# Designing a minibinder against a phage tail tube protein

The target is the lambda phage tail tube protein N-terminal domain-containing protein from Alphaproteobacteria.

Target sequence: MATEAAIGHGTIFAVLTTPPSTFTDIAEVTSITPPSLARDAIDATHMNSPDQWREFIGGLKDGGEVSIELNYVPGSATSVLLIGEIAQAAERTYRITFTDTTTWVFDGIMTGFESEVPVDDKMTATATFKVTGEPVLTAA

Starting minibinder: SKIDEIKRLVEEQKEEAKFDKSKAEMNKTFHKYVVKVVAVLKEMGIFKQVMKEFAVKQAENPTDDQYEILLDLLEIAREVYKRNQ

Here is the predicted structure of the unmutated complex.
């Protein structure tokens, strides 16, 4: 699909569009930051440590927030989907697919989205989510 | 009507984009009008359903044209509004 070809080639952020399992790819994920200021950002471009993910997911179960850094295609249909997620302020199901095909599926509300007004072919943005359900990590 | 307002916004985007001199300017214009259309959809109380149907349409039949994307939002809004009558 033209939209998917424009997103990039790494870790992919998607939203559930048709239950139970149809997701639409929205953006490339470059970094994932847990809510604790004492924790380092997890490099989303490589799945480096199952123990880091186990600890990270444990922190989210306590009503934590997560921030993800995205590369997205401004002026595209997927940018409309991103605008729609923050404007909804509603629980959605999201998926992150890492390069080793490991998936992280979580329910959450996008509570924040920070980006510059689009000025080129790709833009970096930070999306913040309040996690509302128990995340599911499915290993490759 | 609110549907007429969305139609006006979609046509304004098309007219304003004619004067954009770069991809960046076109993207800025597009973003401005998407935000405005979303605001009207929220006022109409159909925003969630319209965005859900838009996401499905884009997954099945993607488009790379900014005017066509806005037209898709308008047509979905018309359909959702009729169903809610």
């Amino acid at each position: 699909m033209a939209t998917e070809a424009a997103i990039g080639h790494g870790t992919i952020f998607a939203v559930l569009t048709t239950p139970p399992s149809t997701f639409t790819d929205i953006a490339e994920v470059t970094s994932i930051t847990p809510p604790s200021l004492a924790r380092d950002a997890i490099d989303a471009t490589h799945m480096n440590s199952p123990d880091q993910w186990r600890e990270f997911i444990g922190g989210l179960k306590d009503g934590g927030e997560v921030s993800i850094e995205l590369n997205y295609v401004p002026g595209s249909a997927t940018s409309v989907l991103l605008i729609g997620e923050i404007a909804q302020a509603a629980e959605r199901t999201y998926r992150i697919t890492f390069t080793d095909t490991t998936t992280w599926v979580f329910d959450g509300i996008m509570t924040g989205f920070e980006s510059e007004v689009p000025v080129d072919d790709k833009m970096t943005a930070t999306a913040t989510f309040k996690v509302t359900g128990e995340p599911v990590l499915t290993a490759a | 009507s609110k549907i007429d307002e969305i139609k006006r916004l979609v046509e304004e985007q098309k007219e304003e984009a004619k004067f954009d001199k770069s991809k960046a300017e076109m993207n800025k214009t597009f973003h401005k009008y998407v935000v405005k259309v979303v605001a009207v959809l929220k006022e109409m109380g159909i925003f969630k359903q319209v965005m859900k149907e838009f996401a499905v349409k884009q997954a099945e039949n993607p488009t790379d044209d900014q005017y066509e994307i806005l037209l898709d939002l308008l047509e979905i809004a018309r359909e959702v509004y009729k169903r809610n009558q």

Nothing here is measured in a lab: every structure and every outcome is a computer prediction.

1. The first mutant combines F47W and A59Y on the binder's third helix. Phe47 rests against the target's Gly84, Ala87 and Gln88, while Ala59 only grazes its Thr24. Predicted binding is impaired, so the starting design remains the current lead. The mutant has no reliable placement on the target. Either larger ring might crowd the interface, but their effects cannot be separated.

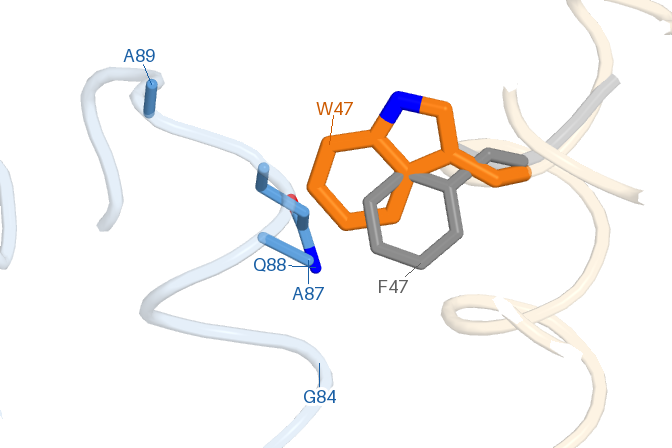
F47W overlaid on the earlier design's pose, with the old side chain gray, the new one orange, and target Gly84, Ala87, Gln88 and Ala89 blue. Only one of the repeated predictions is pictured each time, with dashes for its possible hydrogen bonds; some don't hold up in repeat predictions, and the text doesn't count them.

2. F30H changes a phenylalanine on the binder's second helix that lies against target Gly75 and Val80. With this change, the binder is expected to bind worse than the current lead. No dependable bound arrangement emerges. Histidine keeps a flat ring but is smaller and more polar, which probably makes it a poorer partner for the greasy side chain of Val80.

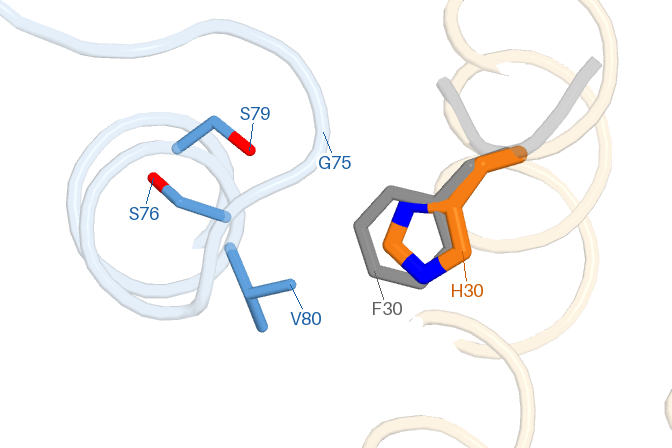
F30H beside target Gly75, Ser76, Ser79 and Val80.

3. K52D and I69L come together. Lys52, on the binder's third helix, has no consistent target contact, and Ile69, on the fourth, touches target Ser76 and Ala77. With both in place, the binder is predicted to bind far better, and this mutant becomes the current lead. Asp52 meets target Thr17 and forms a salt bridge with Arg92, while Leu69 stays against Ala77. Binder Ala55 also picks up target Thr24, though binder Phe54 loses Ala77. Swapping a positive charge for a negative one beside an arginine is an attractive explanation, even with Asp52 near the target's negative Glu85 and binder Lys48 near its positive Arg92. Neither change is tested alone, however, so the credit belongs to the pair.

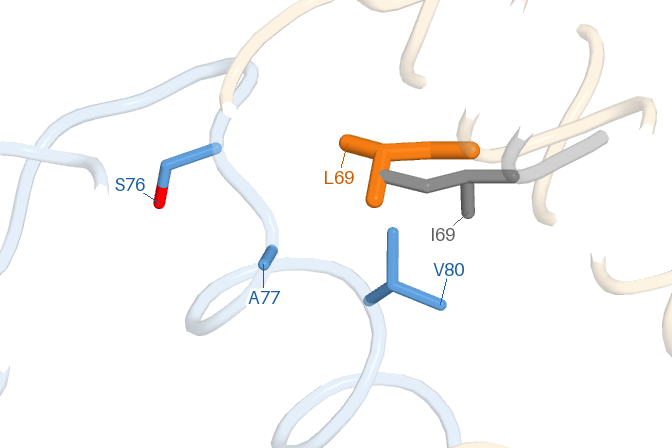
I69L beside target Ser76, Ala77 and Val80.

4. V56I adds a carbon to a third-helix valine that just brushes target Thr17 and Thr24. Following this change, the binder is predicted to hold the target less tightly than the current lead. Ile56 settles against Thr17, and binder Ala24 gains contact with target Val119. These added contacts do not explain the setback.

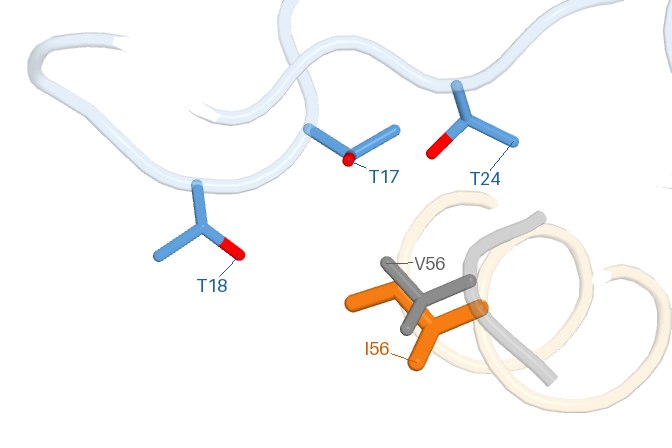
V56I with target Thr17, Thr18 and Thr24.

5. F54L replaces a ring on the binder's third helix that presses against target Val80 and Leu81. We'd expect binding to be far weaker than the current lead's. The mutant cannot be positioned with any certainty. Leucine is still hydrophobic, so this patch seems to need more than grease, perhaps the reach and broad face of phenylalanine.

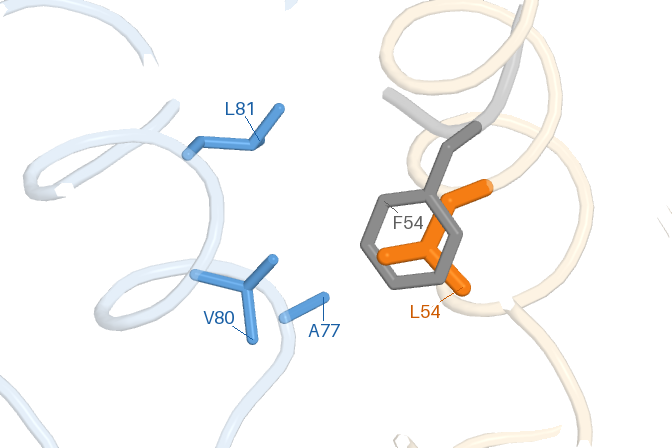
F54L near target Ala77, Val80 and Leu81.

6. F47K and M51N alter neighboring turns of the third helix, where Phe47 covers target Gly84, Ala87 and Gln88 and Met51 leans on target Val80. The mutant is predicted to lose a great deal of affinity, and it has no trustworthy bound structure. Burying a charge or an amide in place of a nonpolar side chain is probably costly, though either change could be responsible.

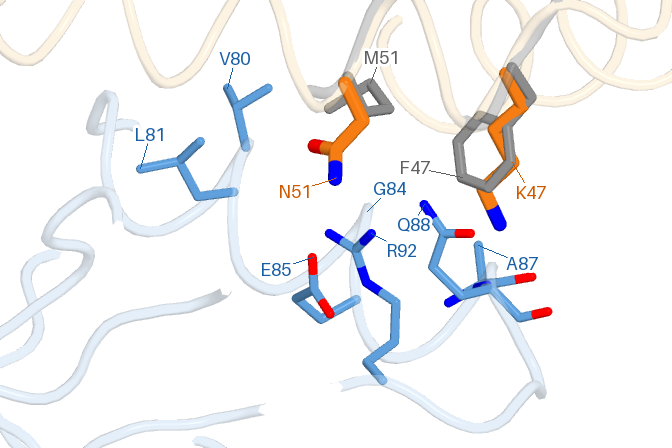
F47K and M51N overlaid on the earlier design's pose, near target Val80, Leu81, Gly84, Ala87 and Gln88.

7. This mutant pairs V34I on the second helix with L69E on the fourth. Val34 sits against target Val80 and Ile83, and Leu69 against target Ala77. Modelled binding is severely impaired, with no clear docking position. Glutamate may be stranded beside a nonpolar alanine, or isoleucine may overfill a snug space. The pair cannot tell us which.

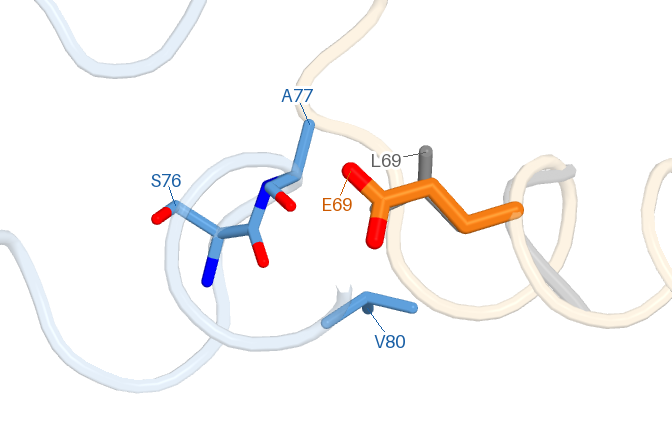
L69E overlaid on the earlier design's pose, with target Ser76, Ala77 and Val80.

8. F30Y adds a hydroxyl to the binder ring that contacts target Gly75 and Val80. If this change is made, the binder is predicted to bind far worse. There is no reliable complex to inspect, but the hydroxyl may lack room or a hydrogen-bonding partner. Together with the histidine mutant, this suggests that the site prefers a wholly nonpolar ring.

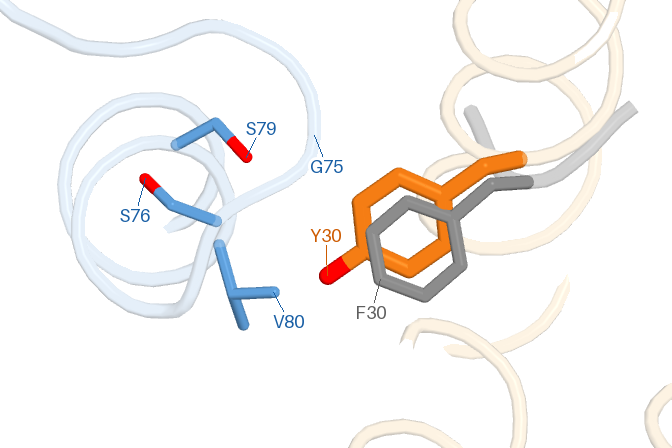
F30Y among target Gly75, Ser76, Ser79 and Val80.

9. F47L puts a smaller, branched side chain in place of the third-helix ring lying on target Gly84, Ala87 and Gln88. With leucine there, the prediction is for better binding, and the mutant becomes the current lead. Leu47 keeps Ala87 and Gln88 but gives up Gly84. On the binder's second helix, Val35 now reaches target Ile83, and Val38 reaches both Ile83 and Gly84. Removing bulk while staying hydrophobic may let that helix settle closer.

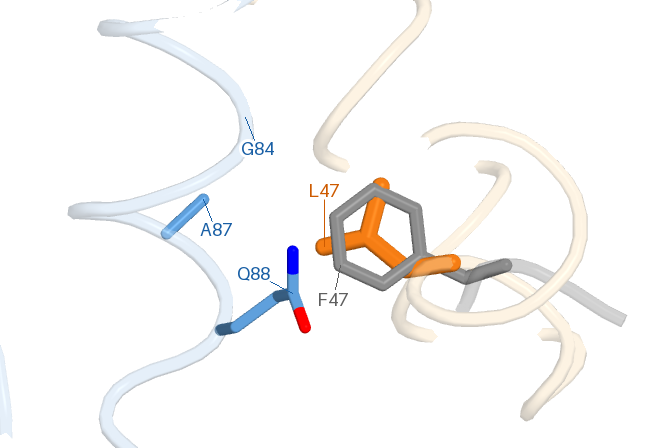
F47L beside target Gly84, Ala87 and Gln88.

10. L47Q gives the same position a polar amide, replacing the leucine that touches target Ala87 and Gln88. After this change, the binder is expected to bind far less tightly than the current lead. Gln47 keeps those neighbors and even hydrogen-bonds to the backbone of target Gly84. Binder Lys48 and Ala55 gain contacts too, but binder Val38 loses Gly84 and Asn27 loses target Gly75. The new bond probably fails to repay the cost of taking the amide out of water.

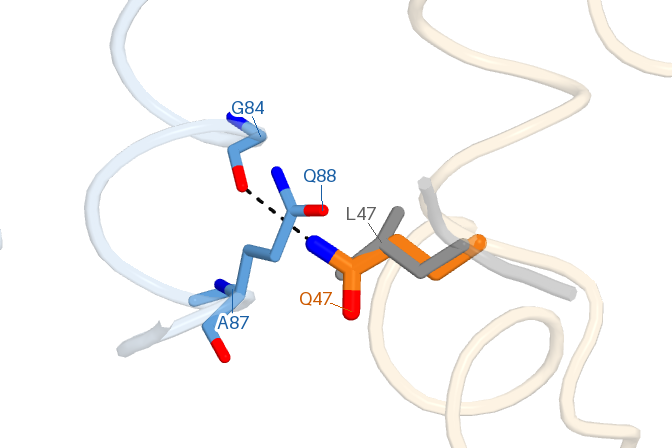
L47Q with target Gly84, Ala87 and Gln88.

11. F54S and A55G shrink adjacent residues on the third helix. Phe54 contacts target Val80 and Leu81, and Ala55 contacts target Thr24. For this mutant, we'd expect much weaker binding than the current lead's. Ser54 makes no lasting contact, and Gly55 only skims Thr24 and Leu81. Losing the ring is a likely cause, given F54L, although glycine may contribute by loosening the helix.

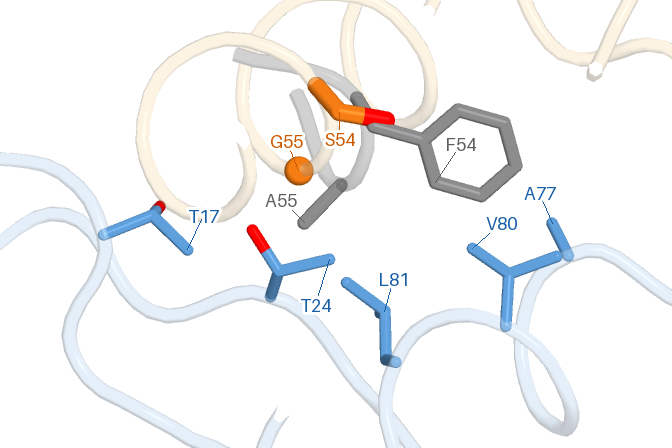
F54S and A55G with target Thr17, Thr24, Ala77, Val80 and Leu81.

12. N27V changes a second-helix asparagine that lies against Pro74 and Gly75 in a target loop. The mutant is predicted to keep about the same affinity, and it is not carried forward. Val27 touches the same loop residues. Binder His31 gains hydrogen bonds to target Ser79 and the Gly75 backbone, while binder Val38 loses target Ile83. The amide at position 27 appears dispensable.

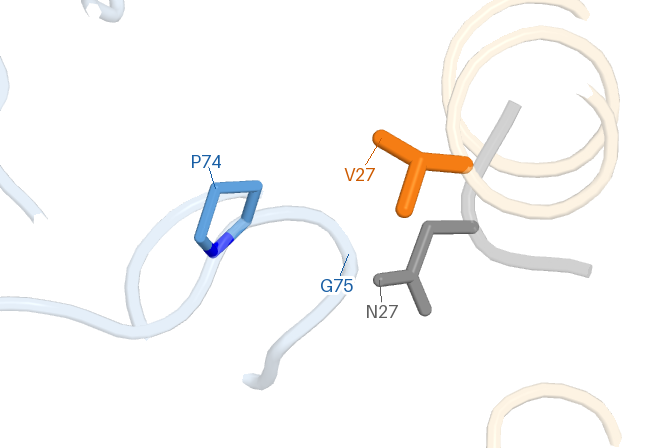
N27V next to target Pro74 and Gly75.

13. K42F replaces a second-helix lysine that touches target Ala87 and hydrogen-bonds to its backbone. Predicted binding is essentially preserved, and the current lead stays. Phe42 makes only glancing contact with target Ala87 and Gln88, and binder Val35 and Val38 lose their respective contacts with target Ile83 and Gly84. The lysine's hydrogen bond apparently adds little, perhaps because water can serve just as well.

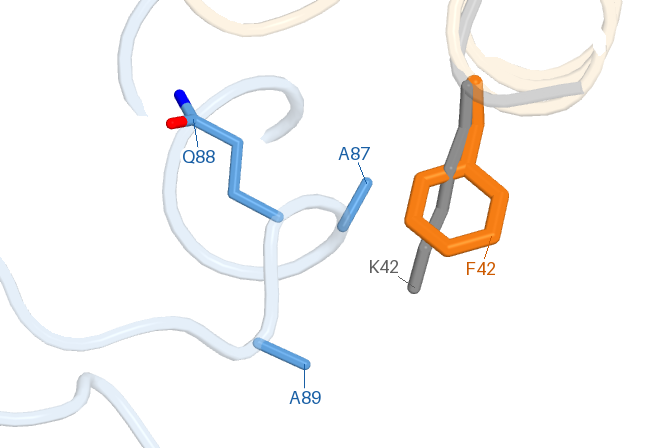
K42F near target Ala87, Gln88 and Ala89.

14. L47E places a negative charge where the binder's leucine meets target Ala87 and Gln88. If it is made, the binder is expected to bind much worse. Glu47 retains only Gln88. As with glutamine, binder Val38 loses target Gly84 and Asn27 loses target Gly75, although binder Lys48 and Gln66 gain contacts. Both polar replacements point toward a position that needs a hydrophobic side chain.

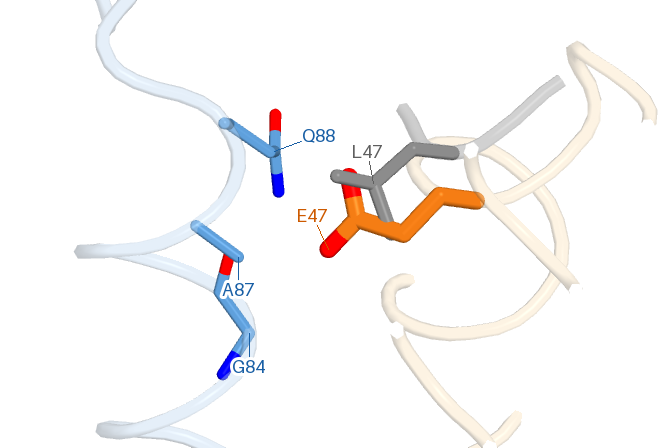
L47E beside target Gly84, Ala87 and Gln88.

15. M51F and D52E enlarge neighbors on the third helix. Met51 spans target Val80, Leu81 and Gly84, while Asp52 touches target Thr17 and pairs with Arg92. With both changes, the binder is modelled as binding worse than the current lead. Phe51 keeps methionine's partners, and Glu52 keeps Thr17 and the salt bridge while also lying against Arg92. Elsewhere on the binder, Ala55 and Gln66 gain contacts, but Asn27, Val35 and Val38 lose some. The extra bulk may nudge the second helix away, though neither change can be singled out.

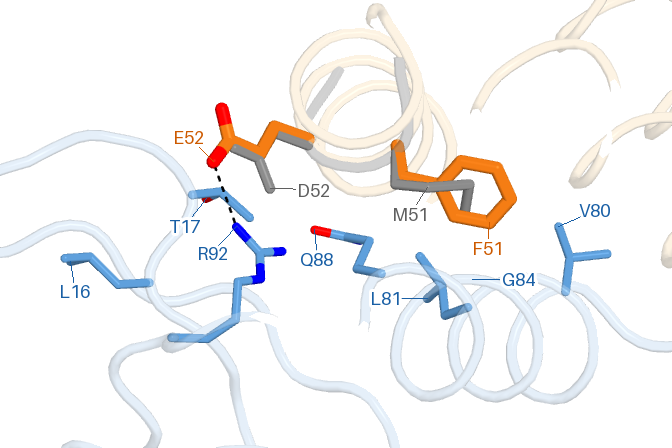
M51F and D52E with target Thr17, Val80, Leu81, Gly84 and Arg92.

16. N27T and K42I sit far apart along the second helix. Asn27 meets target Pro74 and Gly75, and Lys42 bonds to the backbone of target Ala87. Following these changes, the binder is predicted to bind about as tightly as the current lead, which is retained. Thr27 keeps Pro74, and Ile42 scarcely reaches Ala87. Binder His31 now engages Pro74 and Gly75, possibly offsetting the contacts lost by binder Val35 and Val38. Both changed positions again look tolerant.

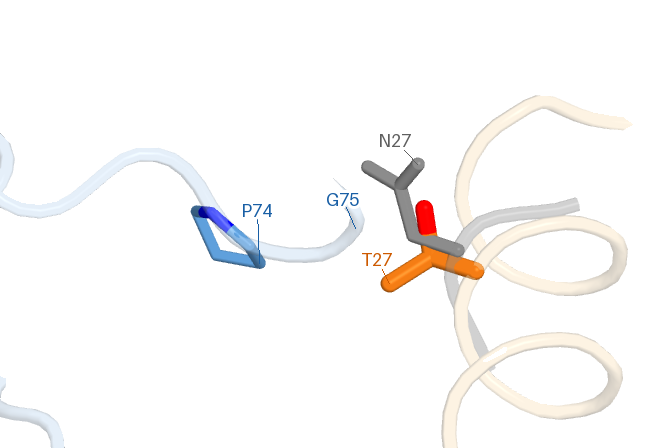
N27T beside target Pro74 and Gly75.

17. A24Y and F30T both fall on the second helix. Ala24 is at the fringe of target Val117, Pro118 and Val119, while Phe30 lies on target Gly75 and Val80. We'd expect binding far weaker than the current lead's, and no convincing complex emerges. Removing Phe30 fits the earlier losses at that position, but the bulky Tyr24 could also interfere.

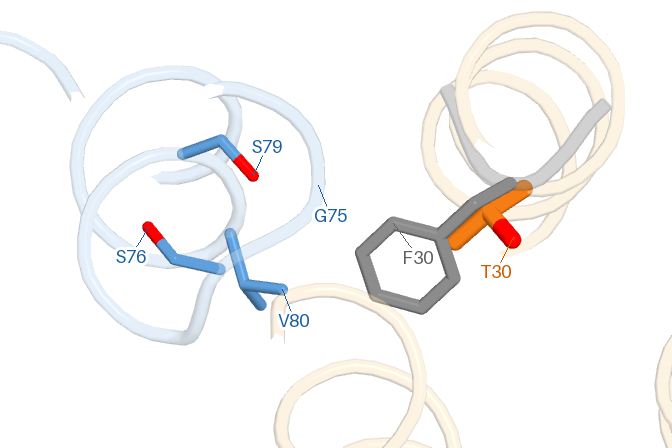
F30T overlaid on the earlier design's pose, with target Gly75, Ser76, Ser79 and Val80.

The best design overall is mutant 9, which carries F47L, K52D and I69L. It is predicted to bind far better than the starting design, and its interface is modelled with confidence.

Final sequence: SKIDEIKRLVEEQKEEAKFDKSKAEMNKTFHKYVVKVVAVLKEMGILKQVMDEFAVKQAENPTDDQYELLLDLLEIAREVYKRNQ

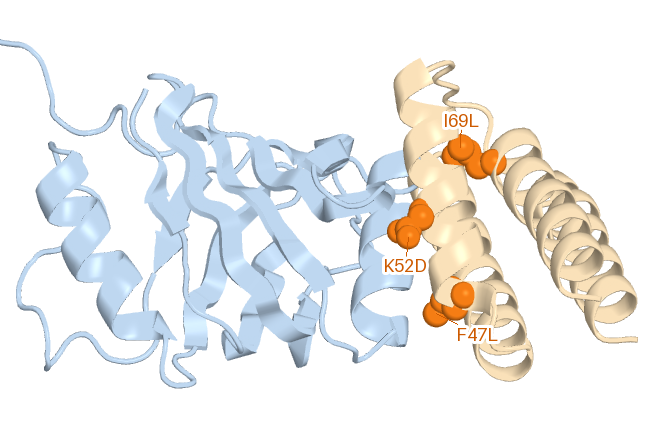
The whole final complex, with the target pale blue, the binder pale orange, and the side chains from F47L, K52D and I69L as orange spheres.

So what does this target want? The predictions favor a closely fitted hydrophobic face over the target helix that carries Ala77, Val80, Leu81, Ile83, Gly84 and Ala87. On the binder, Phe30 and Phe54 both meet Val80 and are best left as phenylalanine, since even similar side chains fare worse. Val34 and Met51 fill out this core, although each is only varied alongside another change. Position 47 favors a medium-sized nonpolar residue, with leucine ahead of phenylalanine and far ahead of glutamine or glutamate.

Around that core, the predictions favor binder Asp52, facing target Arg92, together with binder Leu69 against target Ala77. Binder positions 27 and 42 are more forgiving, accepting the replacements tried without a clear gain or loss.

The main things to avoid are polar or charged groups in the hydrophobic face and smaller side chains at binder positions 30 and 54. Extra bulk along the third helix also tends to lower predicted binding, whether at position 56 alone or at 51 and 52 together. An added contact or hydrogen bond is no guarantee of improvement, so judge each change by how the whole interface fits.